The target is Mini-ribonuclease 3, an RNA-cleaving enzyme from the Terrabacteria group, and the sequence here may be just one domain of it. The site spans several helices and a loop, and it mixes many lysines and arginines with polar and hydrophobic side chains.

Target sequence: MKPELMNALTLAYLGDAVFEVYVREYLILEKNIQNSHALQKASVSYVSADAQALFIKKTLAQGFLTEREIDVYRRGRNTKTRRIKNVINHNHSSGFEALIGTLYLENNKTRIKEIFEKYKEIIEKDEI

Starting design, a 94-residue minibinder: SRRIARRLRAAIRDGAAAPADSRAFIARVRGIKTAGVARLKERHGEILSDAMSEIERLYMELKAATGGRLKADVVRSYKAFNKQIDKVTFALMD

Here is the predicted structure of the unmutated complex.
């Protein structure tokens, strides 16, 4: 089934899991974190709605995303959520996750990797 | 800002039964813009999210009803709305 015909929340549901795999692989294999409590603590700063929203804000301004990718993000951002706390950051997060879910269903691992490399750069620089 | 939120709720409510066609979509986008969505402040994130989802719902319904053959003015209206939403949602980040 083509992702543009799918519900954006379904794409975000998938993208949440896919992105978590990239973060966990990075923390385990590249940061050499082996303790499960330390992994959980470290992952929070990478997978949070706030981190995903920051990534979107910075990359949209830089022209990093294609017009199609921006459209996918916007669909996910605009889809109704039930969370009240930090609603706007959650909207951005859902857009980001819908983008990742879309790329995954298209088997575009190359683009997900490019996005993740940029993501690490933004999040780790902001934390200095 | 309370007046803007009130107008947005009314604009969303008043168009809830509108049929899915190009004119209705463009009118709903215009109504939400006229209600002042771009001038919302931080404490109104939920009504902003409701306005965004209403337009998305209508766009997807129209897309389904037309078999993906959206008129150019509909696509332009949707894109212009989303550019406005980009700005206001970045301004309202927590």
């Amino acid at each position: 089934m083509k992702p543009e015909l799918m519900n954006a929340l379904t794409l975000a549901y998938l993208g949440d899991a896919v992105f978590e795999v990239y973060v966990r692989e990075y923390l385990i294999l590249e940061k050499n974190i082996q303790n499960s409590h330390a992994l959980q603590k470290a992952s929070v700063s990478y997978v949070s709605a706030d981190a995903q929203a920051l990534f979107i804000k910075k990359t949209l301004a830089q022209g990093f995303l294609t017009e199609r990718e921006i459209d996918v993000y916007r669909r996910g951002r605009n889809t109704k959520t039930r969370r009240i706390k930090n609603v706007i950051n959650h909207n951005h997060s859902s857009g980001f996750e819908a983008l990742i879910g879309t790329l995954y269903l298209e088997n575009n691992k190359t683009r997900i990797k490019e996005i993740f490399e940029k993501y690490k750069e933004i999040i780790e620089k902001d934390e200095i | 800002s309370r007046r803007i939120a009130r107008r947005l709720r009314a604009a969303i409510r008043d168009g809830a039964a509108a049929p899915a066609d190009s004119r209705a979509f463009i009118a709903r986008v215009r109504g939400i813009k006229t209600a002042g969505v771009a001038r919302l402040k931080e404490r109104h994130g939920e009504i902003l999210s409701d306005a965004m989802s209403e337009i998305e719902r209508l766009y997807m319904e129209l897309k389904a009803a037309t078999g993906g053959r959206l008129k150019a003015d509909v696509v332009r209206s949707y894109k212009a709305f989303n550019k406005q939403i980009d700005k206001v949602t970045f301004a309202l980040m927590d």

The binder meets the site with its third and fourth helices. Every structure here is predicted, and every outcome is computed from those structures rather than measured. Each trial alters the current lead, initially the starting design, and is compared with it.

Trial 1 puts arginine in place of Lys63 and aspartate in place of Phe90, a pair predicted to be severely damaging. The variant cannot be placed on the target with confidence. Binder Lys63 has no consistent contact, whereas Phe90 rests against the target's Ile56, Lys57, Leu60 and His92. Swapping that ring for a small, charged group is the likelier cause, though the substitutions are not tested separately.

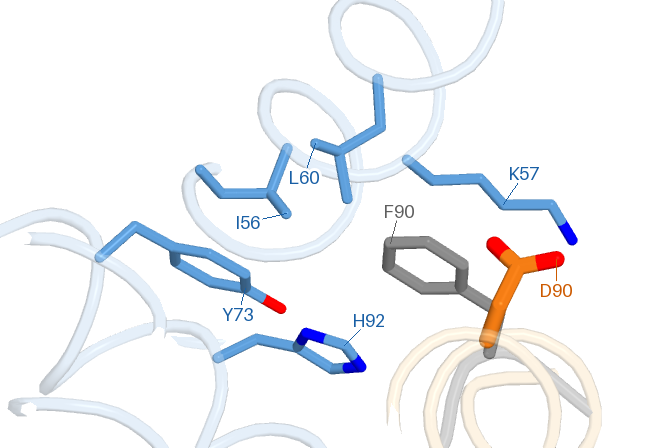
Aspartate (orange, new) in place of Phe90 (gray, old), with the target's Ile56, Lys57, Leu60 and His92 in blue. In every panel, a dashed line is a polar contact in that particular model; the text counts only contacts that most of the models share.

In trial 2, tryptophan in place of Met52 is predicted to be very damaging. On helix 3, the methionine fits against the target's Arg77, Asn78 and Asn91. Tryptophan keeps Asn78 and reaches Ile88, but misses the other partners. Binder Leu48 and Thr89 also lose hold of target Ile88, and Thr89 loses its backbone hydrogen bond to target His92. The rigid ring seems too bulky for a space that suits a flexible chain.

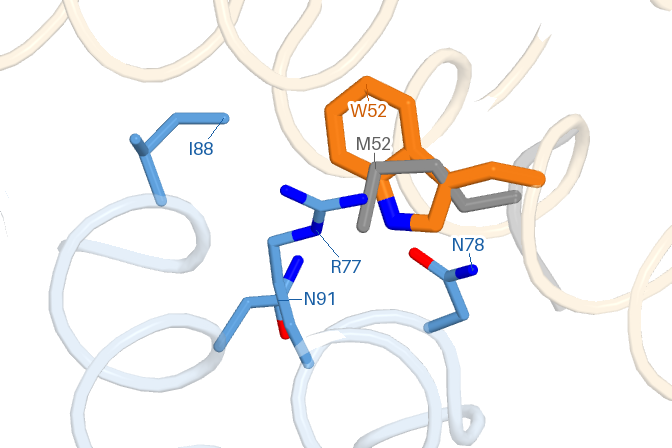
Tryptophan in place of Met52, near target Arg77, Asn78, Ile88 and Asn91.

Trial 3 combines asparagine in place of Met52 with glutamate in place of Met93. The prediction is heavily damaging, with no reliable bound arrangement. Besides the helix 3 packing just described, this gives up the methionine at the end of helix 4 that lies against target Ala53, Lys57 and His92. Both substitutions make a hydrophobic contact residue polar, and either could be responsible.

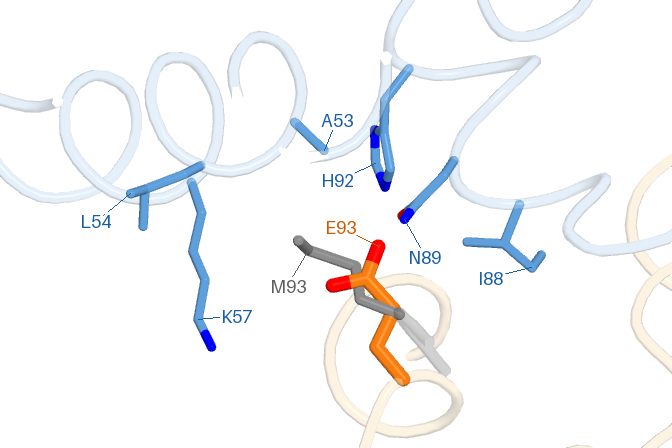
Glutamate in place of Met93, with target Ala53, Lys57 and His92.

Aspartate in place of Ser49 and tyrosine in place of Glu56 make up trial 4, which is predicted to be damaging. Aspartate keeps the serine's hydrogen bond to target Asn91, adds a salt bridge to Lys80 and touches Val87. Tyrosine still lies against target Arg75 and Asn78, but hydrogen-bonds to Arg75 where glutamate bonded to Asn78. Target Asn78 gains a bond from binder Tyr78 and loses one from the backbone of binder Ser53. These exchanges do not clearly explain the result, although removing an acid beside Arg75 may contribute.

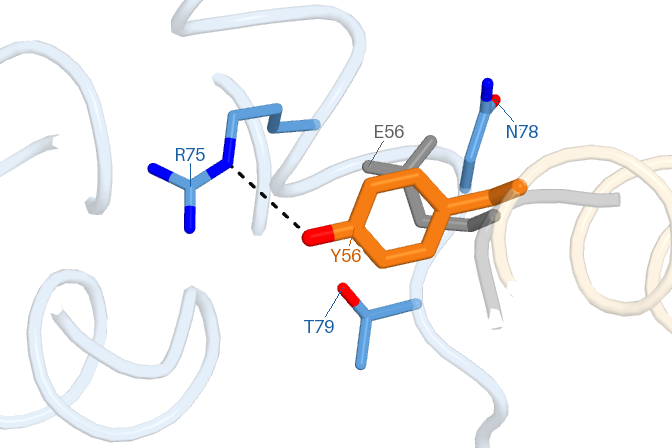
Tyrosine in place of Glu56, beside target Arg75, Asn78 and Thr79.

Trial 5 has only glutamine in place of Asp86, and it is predicted to be severely damaging. The aspartate, on helix 4, forms salt bridges with target Arg74 and Arg77, and without it no dependable binding geometry emerges. Glutamine can hydrogen-bond, but it is neutral and longer, so a short acid between these arginines looks central to the interface.

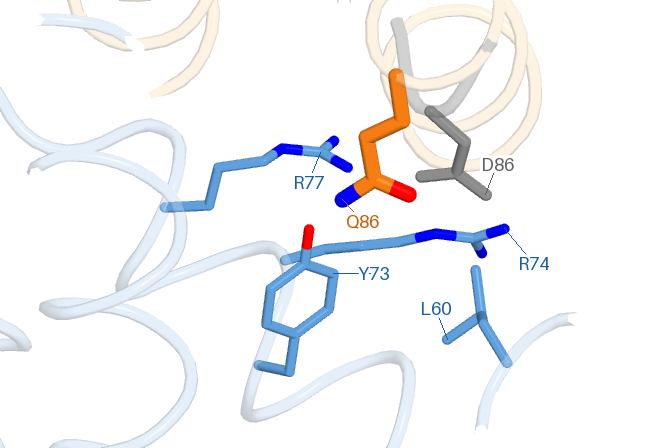
Glutamine in place of Asp86, laid onto the earlier design's pose, with target Leu60, Tyr73, Arg74 and Arg77.

For trial 6, serine in place of Asn82, the prediction is damaging. A helical turn from binder Asp86, the asparagine leans on target Arg74 and hydrogen-bonds to Arg77 and Asn78. Serine still touches Arg74 and makes a backbone hydrogen bond with Arg77, but the link to Asn78 disappears. A short hydroxyl apparently cannot match an amide that both donates and accepts hydrogen bonds.

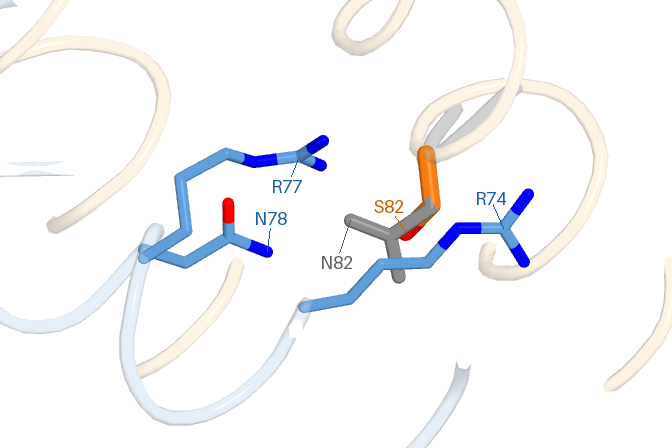
Serine in place of Asn82, facing target Arg74, Arg77 and Asn78.

Trial 7 uses alanine in place of Ser53 and is predicted to be advantageous. Like serine, alanine sits against target Lys80, but the backbone hydrogen bond to target Asn78 goes, as does binder Met52's contact with target Arg77. The contacts therefore do not explain the gain. Alanine's stronger preference for helices might steady helix 3, and a methyl is easier to bury than a hydroxyl. This variant becomes the current lead.

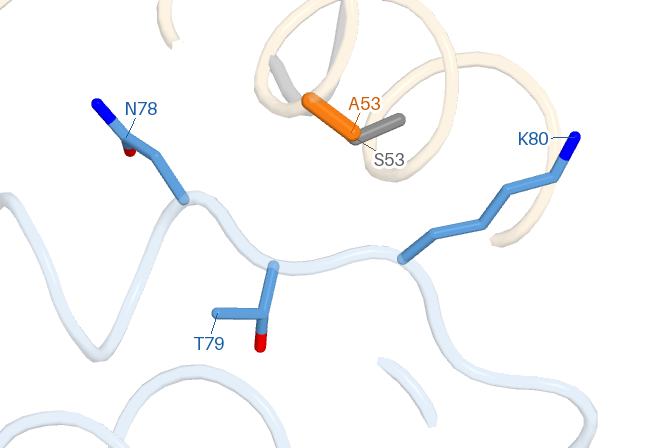
Alanine in place of Ser53, next to target Asn78, Thr79 and Lys80.

Trial 8 brings lysine in place of Gly45 and serine in place of Glu46, together predicted to be advantageous. The old residues, early in helix 3, only graze target Val87 and, in glycine's case, Ile88. Lysine now lies against Ile88, while serine touches and hydrogen-bonds to target Arg83. Binder Glu42 gains a hydrogen bond to the backbone of target Asn86, and Met52 recovers target Arg77, although Leu48 eases off Ile88. Closer engagement of the loop plausibly helps, as might replacing a helix-weakening glycine, but the credit cannot be divided. Both substitutions join Ala53 in the current lead.

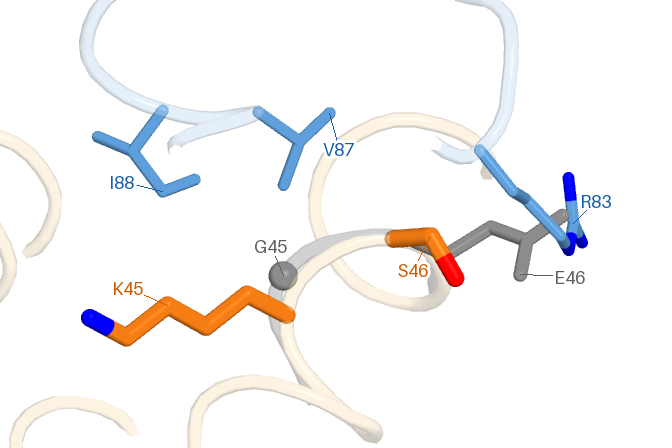
Lysine in place of Gly45 and serine in place of Glu46, with target Arg83, Val87 and Ile88.

With glutamate in place of Ser46 and leucine in place of Ile85, trial 9 is predicted to be damaging. Glutamate trades serine's hydrogen bond and packing at target Arg83 for a salt bridge. On helix 4, leucine only brushes target Arg77, against which isoleucine sat firmly. Binder Phe90 loses a backbone hydrogen bond to target Lys57, while Met93 picks up target Asn89. The looser fit at Arg77 may outweigh the new charge pair, but either substitution could be at fault.

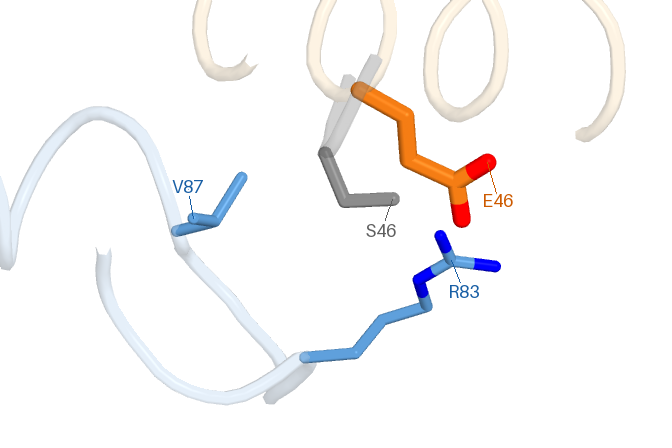
Glutamate in place of Ser46, near target Arg83 and Val87.

Trial 10 pairs leucine in place of Ile47 with serine in place of Asn82, and the combination is predicted to be damaging. Neither residue at binder position 47 holds a lasting contact. Serine touches target Arg74 but now bonds to neither Arg77 nor Asn78. Binder Met93 and Asp94 reach target Asn89, while binder Ala53 leaves target Thr79. Since serine alone set back an earlier design, it is the natural suspect.

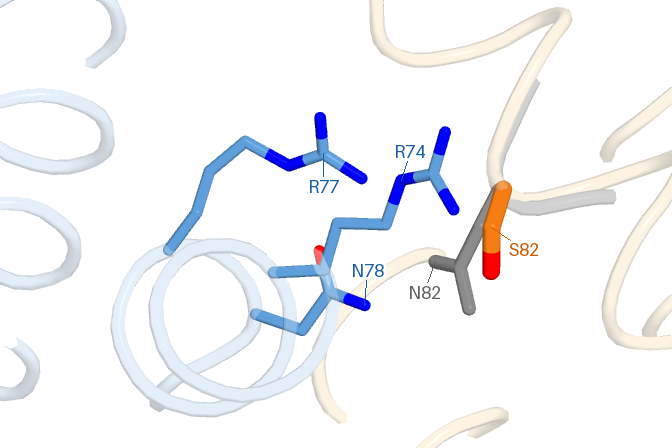
Serine in place of Asn82, with target Arg74, Arg77 and Asn78.

In trial 11, methionine in place of Leu48 plus tryptophan in place of Thr89 is predicted to be damaging. Methionine gives up leucine's faint touch on target Ile88. Threonine lies against Ile88 and hydrogen-bonds to target His92, whereas tryptophan spreads over Arg77, Ile88, Asn91 and His92, bonding to Asn91 and making a backbone bond with His92. However, binder Met52 loses target Asn91, Asp86 loses target Leu60, and Phe90 loses its backbone bond to target Lys57. The large ring may win its contacts by displacing its neighbors.

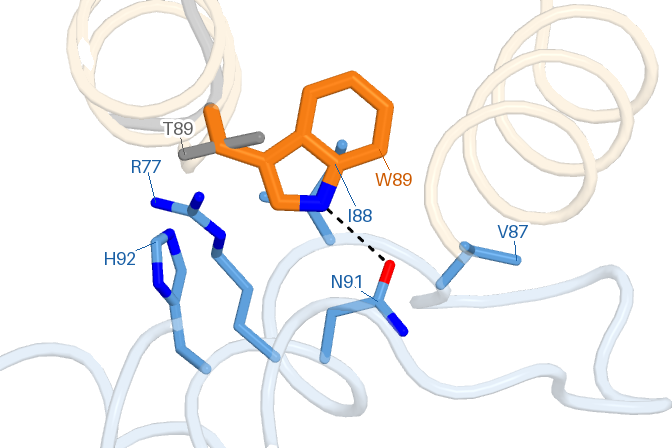
Tryptophan in place of Thr89, among target Arg77, Ile88, Asn91 and His92.

Trial 12 introduces tryptophan in place of Lys45 and leucine in place of Ser49, with a predicted effect that is damaging. Tryptophan meets target Ile88 just as lysine does. Leucine touches target Asn86 but cannot supply serine's hydrogen bond to Asn91. Binder Glu42, Met52 and Ala53 also lose their links to target Asn86, Asn91 and Thr79, respectively. The added bulk may keep helix 3 from settling against the loop.

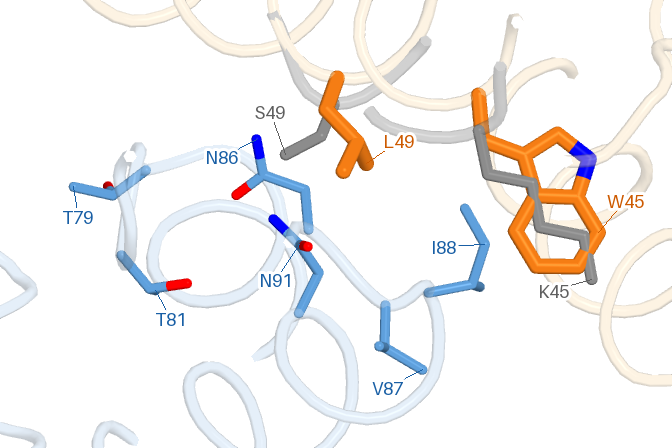
Tryptophan in place of Lys45 and leucine in place of Ser49, with target Asn86, Ile88 and Asn91.

Threonine in place of Ser46, in trial 13, is predicted to be tolerated, with essentially no change. The hydrogen bond and packing with target Arg83 give way to contact with Val87, and binder Glu42 reaches target Lys85. These small exchanges appear to balance, suggesting that the bond to Arg83 is replaceable. The current lead keeps serine.

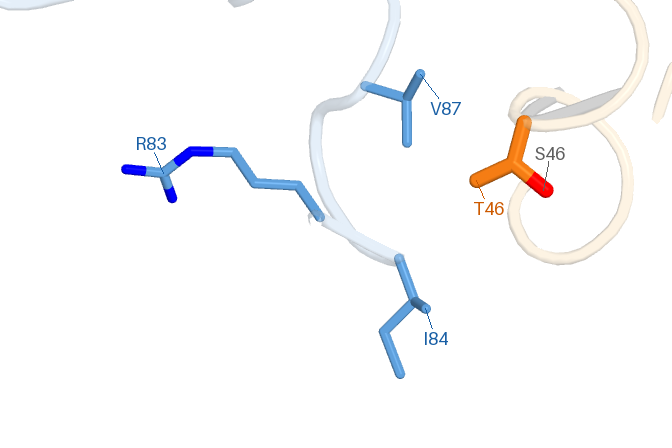
Threonine in place of Ser46, beside target Arg83, Ile84 and Val87.

Trial 14 places serine in place of Met60 and is predicted to be neutral. The methionine, late in helix 3, rests on target Arg75, which serine does not consistently reach. That contact is probably peripheral and worth little. With nothing gained, methionine stays.

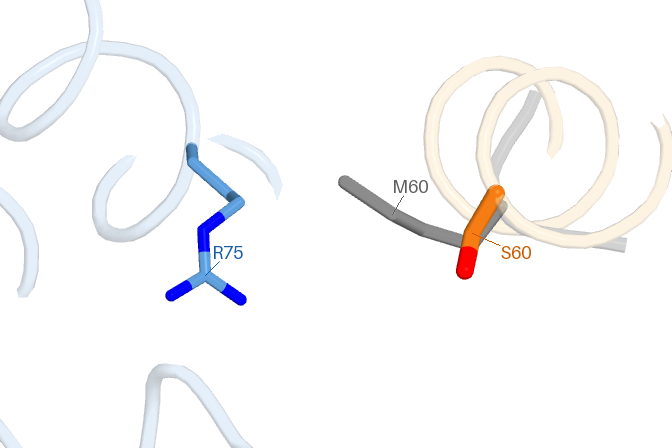
Serine in place of Met60, near target Arg75.

Trial 15, asparagine in place of Met93, is predicted to be damaging. Asparagine hydrogen-bonds to target Asn89 but abandons the packing against target Ala53, Lys57 and His92. Binder Asp86 loses target Leu60, Phe90 loses its backbone bond to Lys57, and binder Ala53 leaves target Thr79. This patch seems to need a long hydrophobic side chain, which also fits the result with glutamate in trial 3.

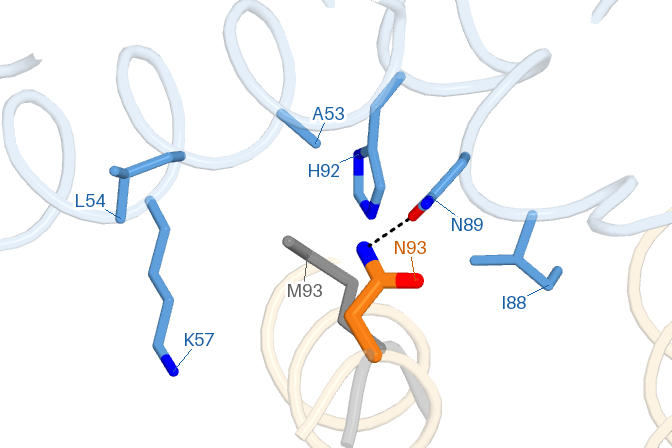
Asparagine in place of Met93, with target Ala53, Lys57, Asn89 and His92.

Together, glutamate in place of Asn82 and valine in place of Ile85 are predicted to be damaging in trial 16. Glutamate gains a salt bridge to target Arg74, but loses the hydrogen bonds to Arg77 and Asn78 and sits near the like charge of target Asp71. Valine preserves the contact with Arg77, while binder Asp86 loses target Leu60. Lost hydrogen bonds would fit the serine results, and repulsion may add to the cost, though valine's share is unknown.

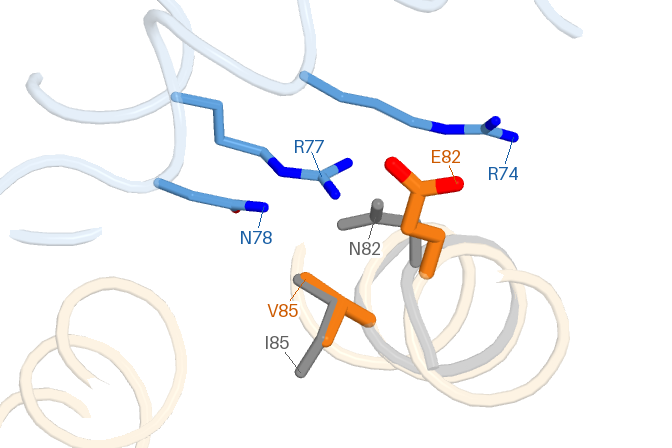
Glutamate in place of Asn82 and valine in place of Ile85, facing target Arg74, Arg77 and Asn78.

Trial 17 has tyrosine in place of Lys79, which is predicted to be tolerated, leaving the design about level. On helix 4, a salt bridge to target Glu67 is exchanged for a hydrogen bond to target Asp71. Either polar contact appears adequate here, and the current lead retains lysine.

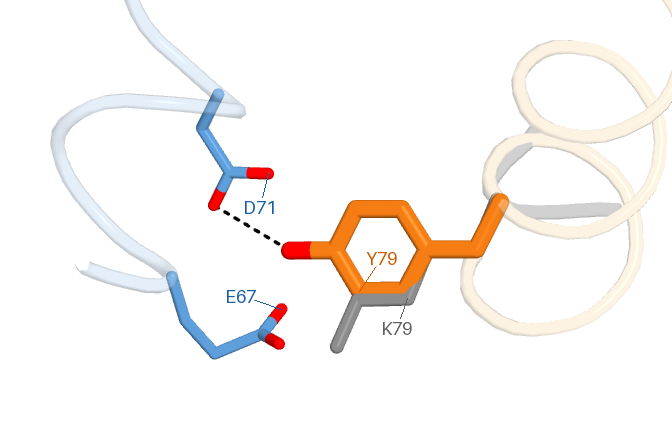
Tyrosine in place of Lys79, near target Glu67 and Asp71.

The best design overall is the one from trial 8, with lysine in place of Gly45, serine in place of Glu46 and alanine in place of Ser53. It is predicted to bind far better than the starting design, with a confidently modelled interface.

Final sequence: SRRIARRLRAAIRDGAAAPADSRAFIARVRGIKTAGVARLKERHKSILSDAMAEIERLYMELKAATGGRLKADVVRSYKAFNKQIDKVTFALMD

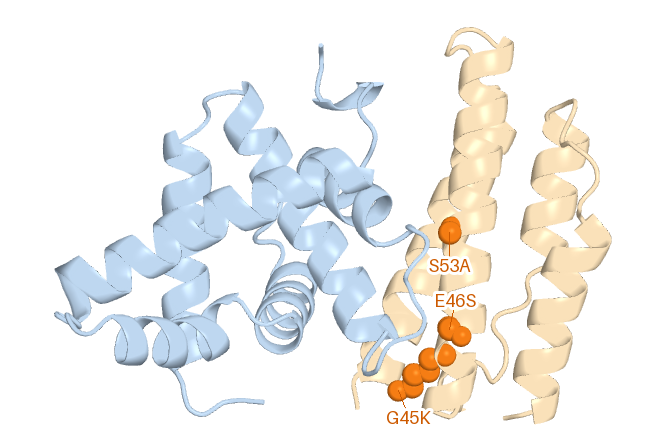
The final complex, with the target pale blue, the binder pale orange and the side chains that differ from the start as orange spheres.

On helix 4, the predictions favor a short acid at binder position 86 for target Arg74 and Arg77, and an asparagine at 82 to bond with Arg77 and Asn78. They favor methionine at 93 against target Ala53, Lys57 and His92. On evidence from paired substitutions only, they also favor phenylalanine at 90 against target Ile56 and Leu60, isoleucine at 85 and a compact threonine at 89.

On helix 3, they favor a flexible methionine at 52, alanine at 53, and lysine at 45 with a small hydroxyl residue at 46 facing the target's loop. Ser49 and Glu56 are reasonable to keep for their bonds to target Asn91 and Asn78, while binder positions 60 and 79 look more forgiving. The predictions argue against crowding the interface with bulky rings, making its hydrophobic anchors polar, neutralizing binder Asp86, or adding a salt bridge at the expense of existing packing and hydrogen bonds.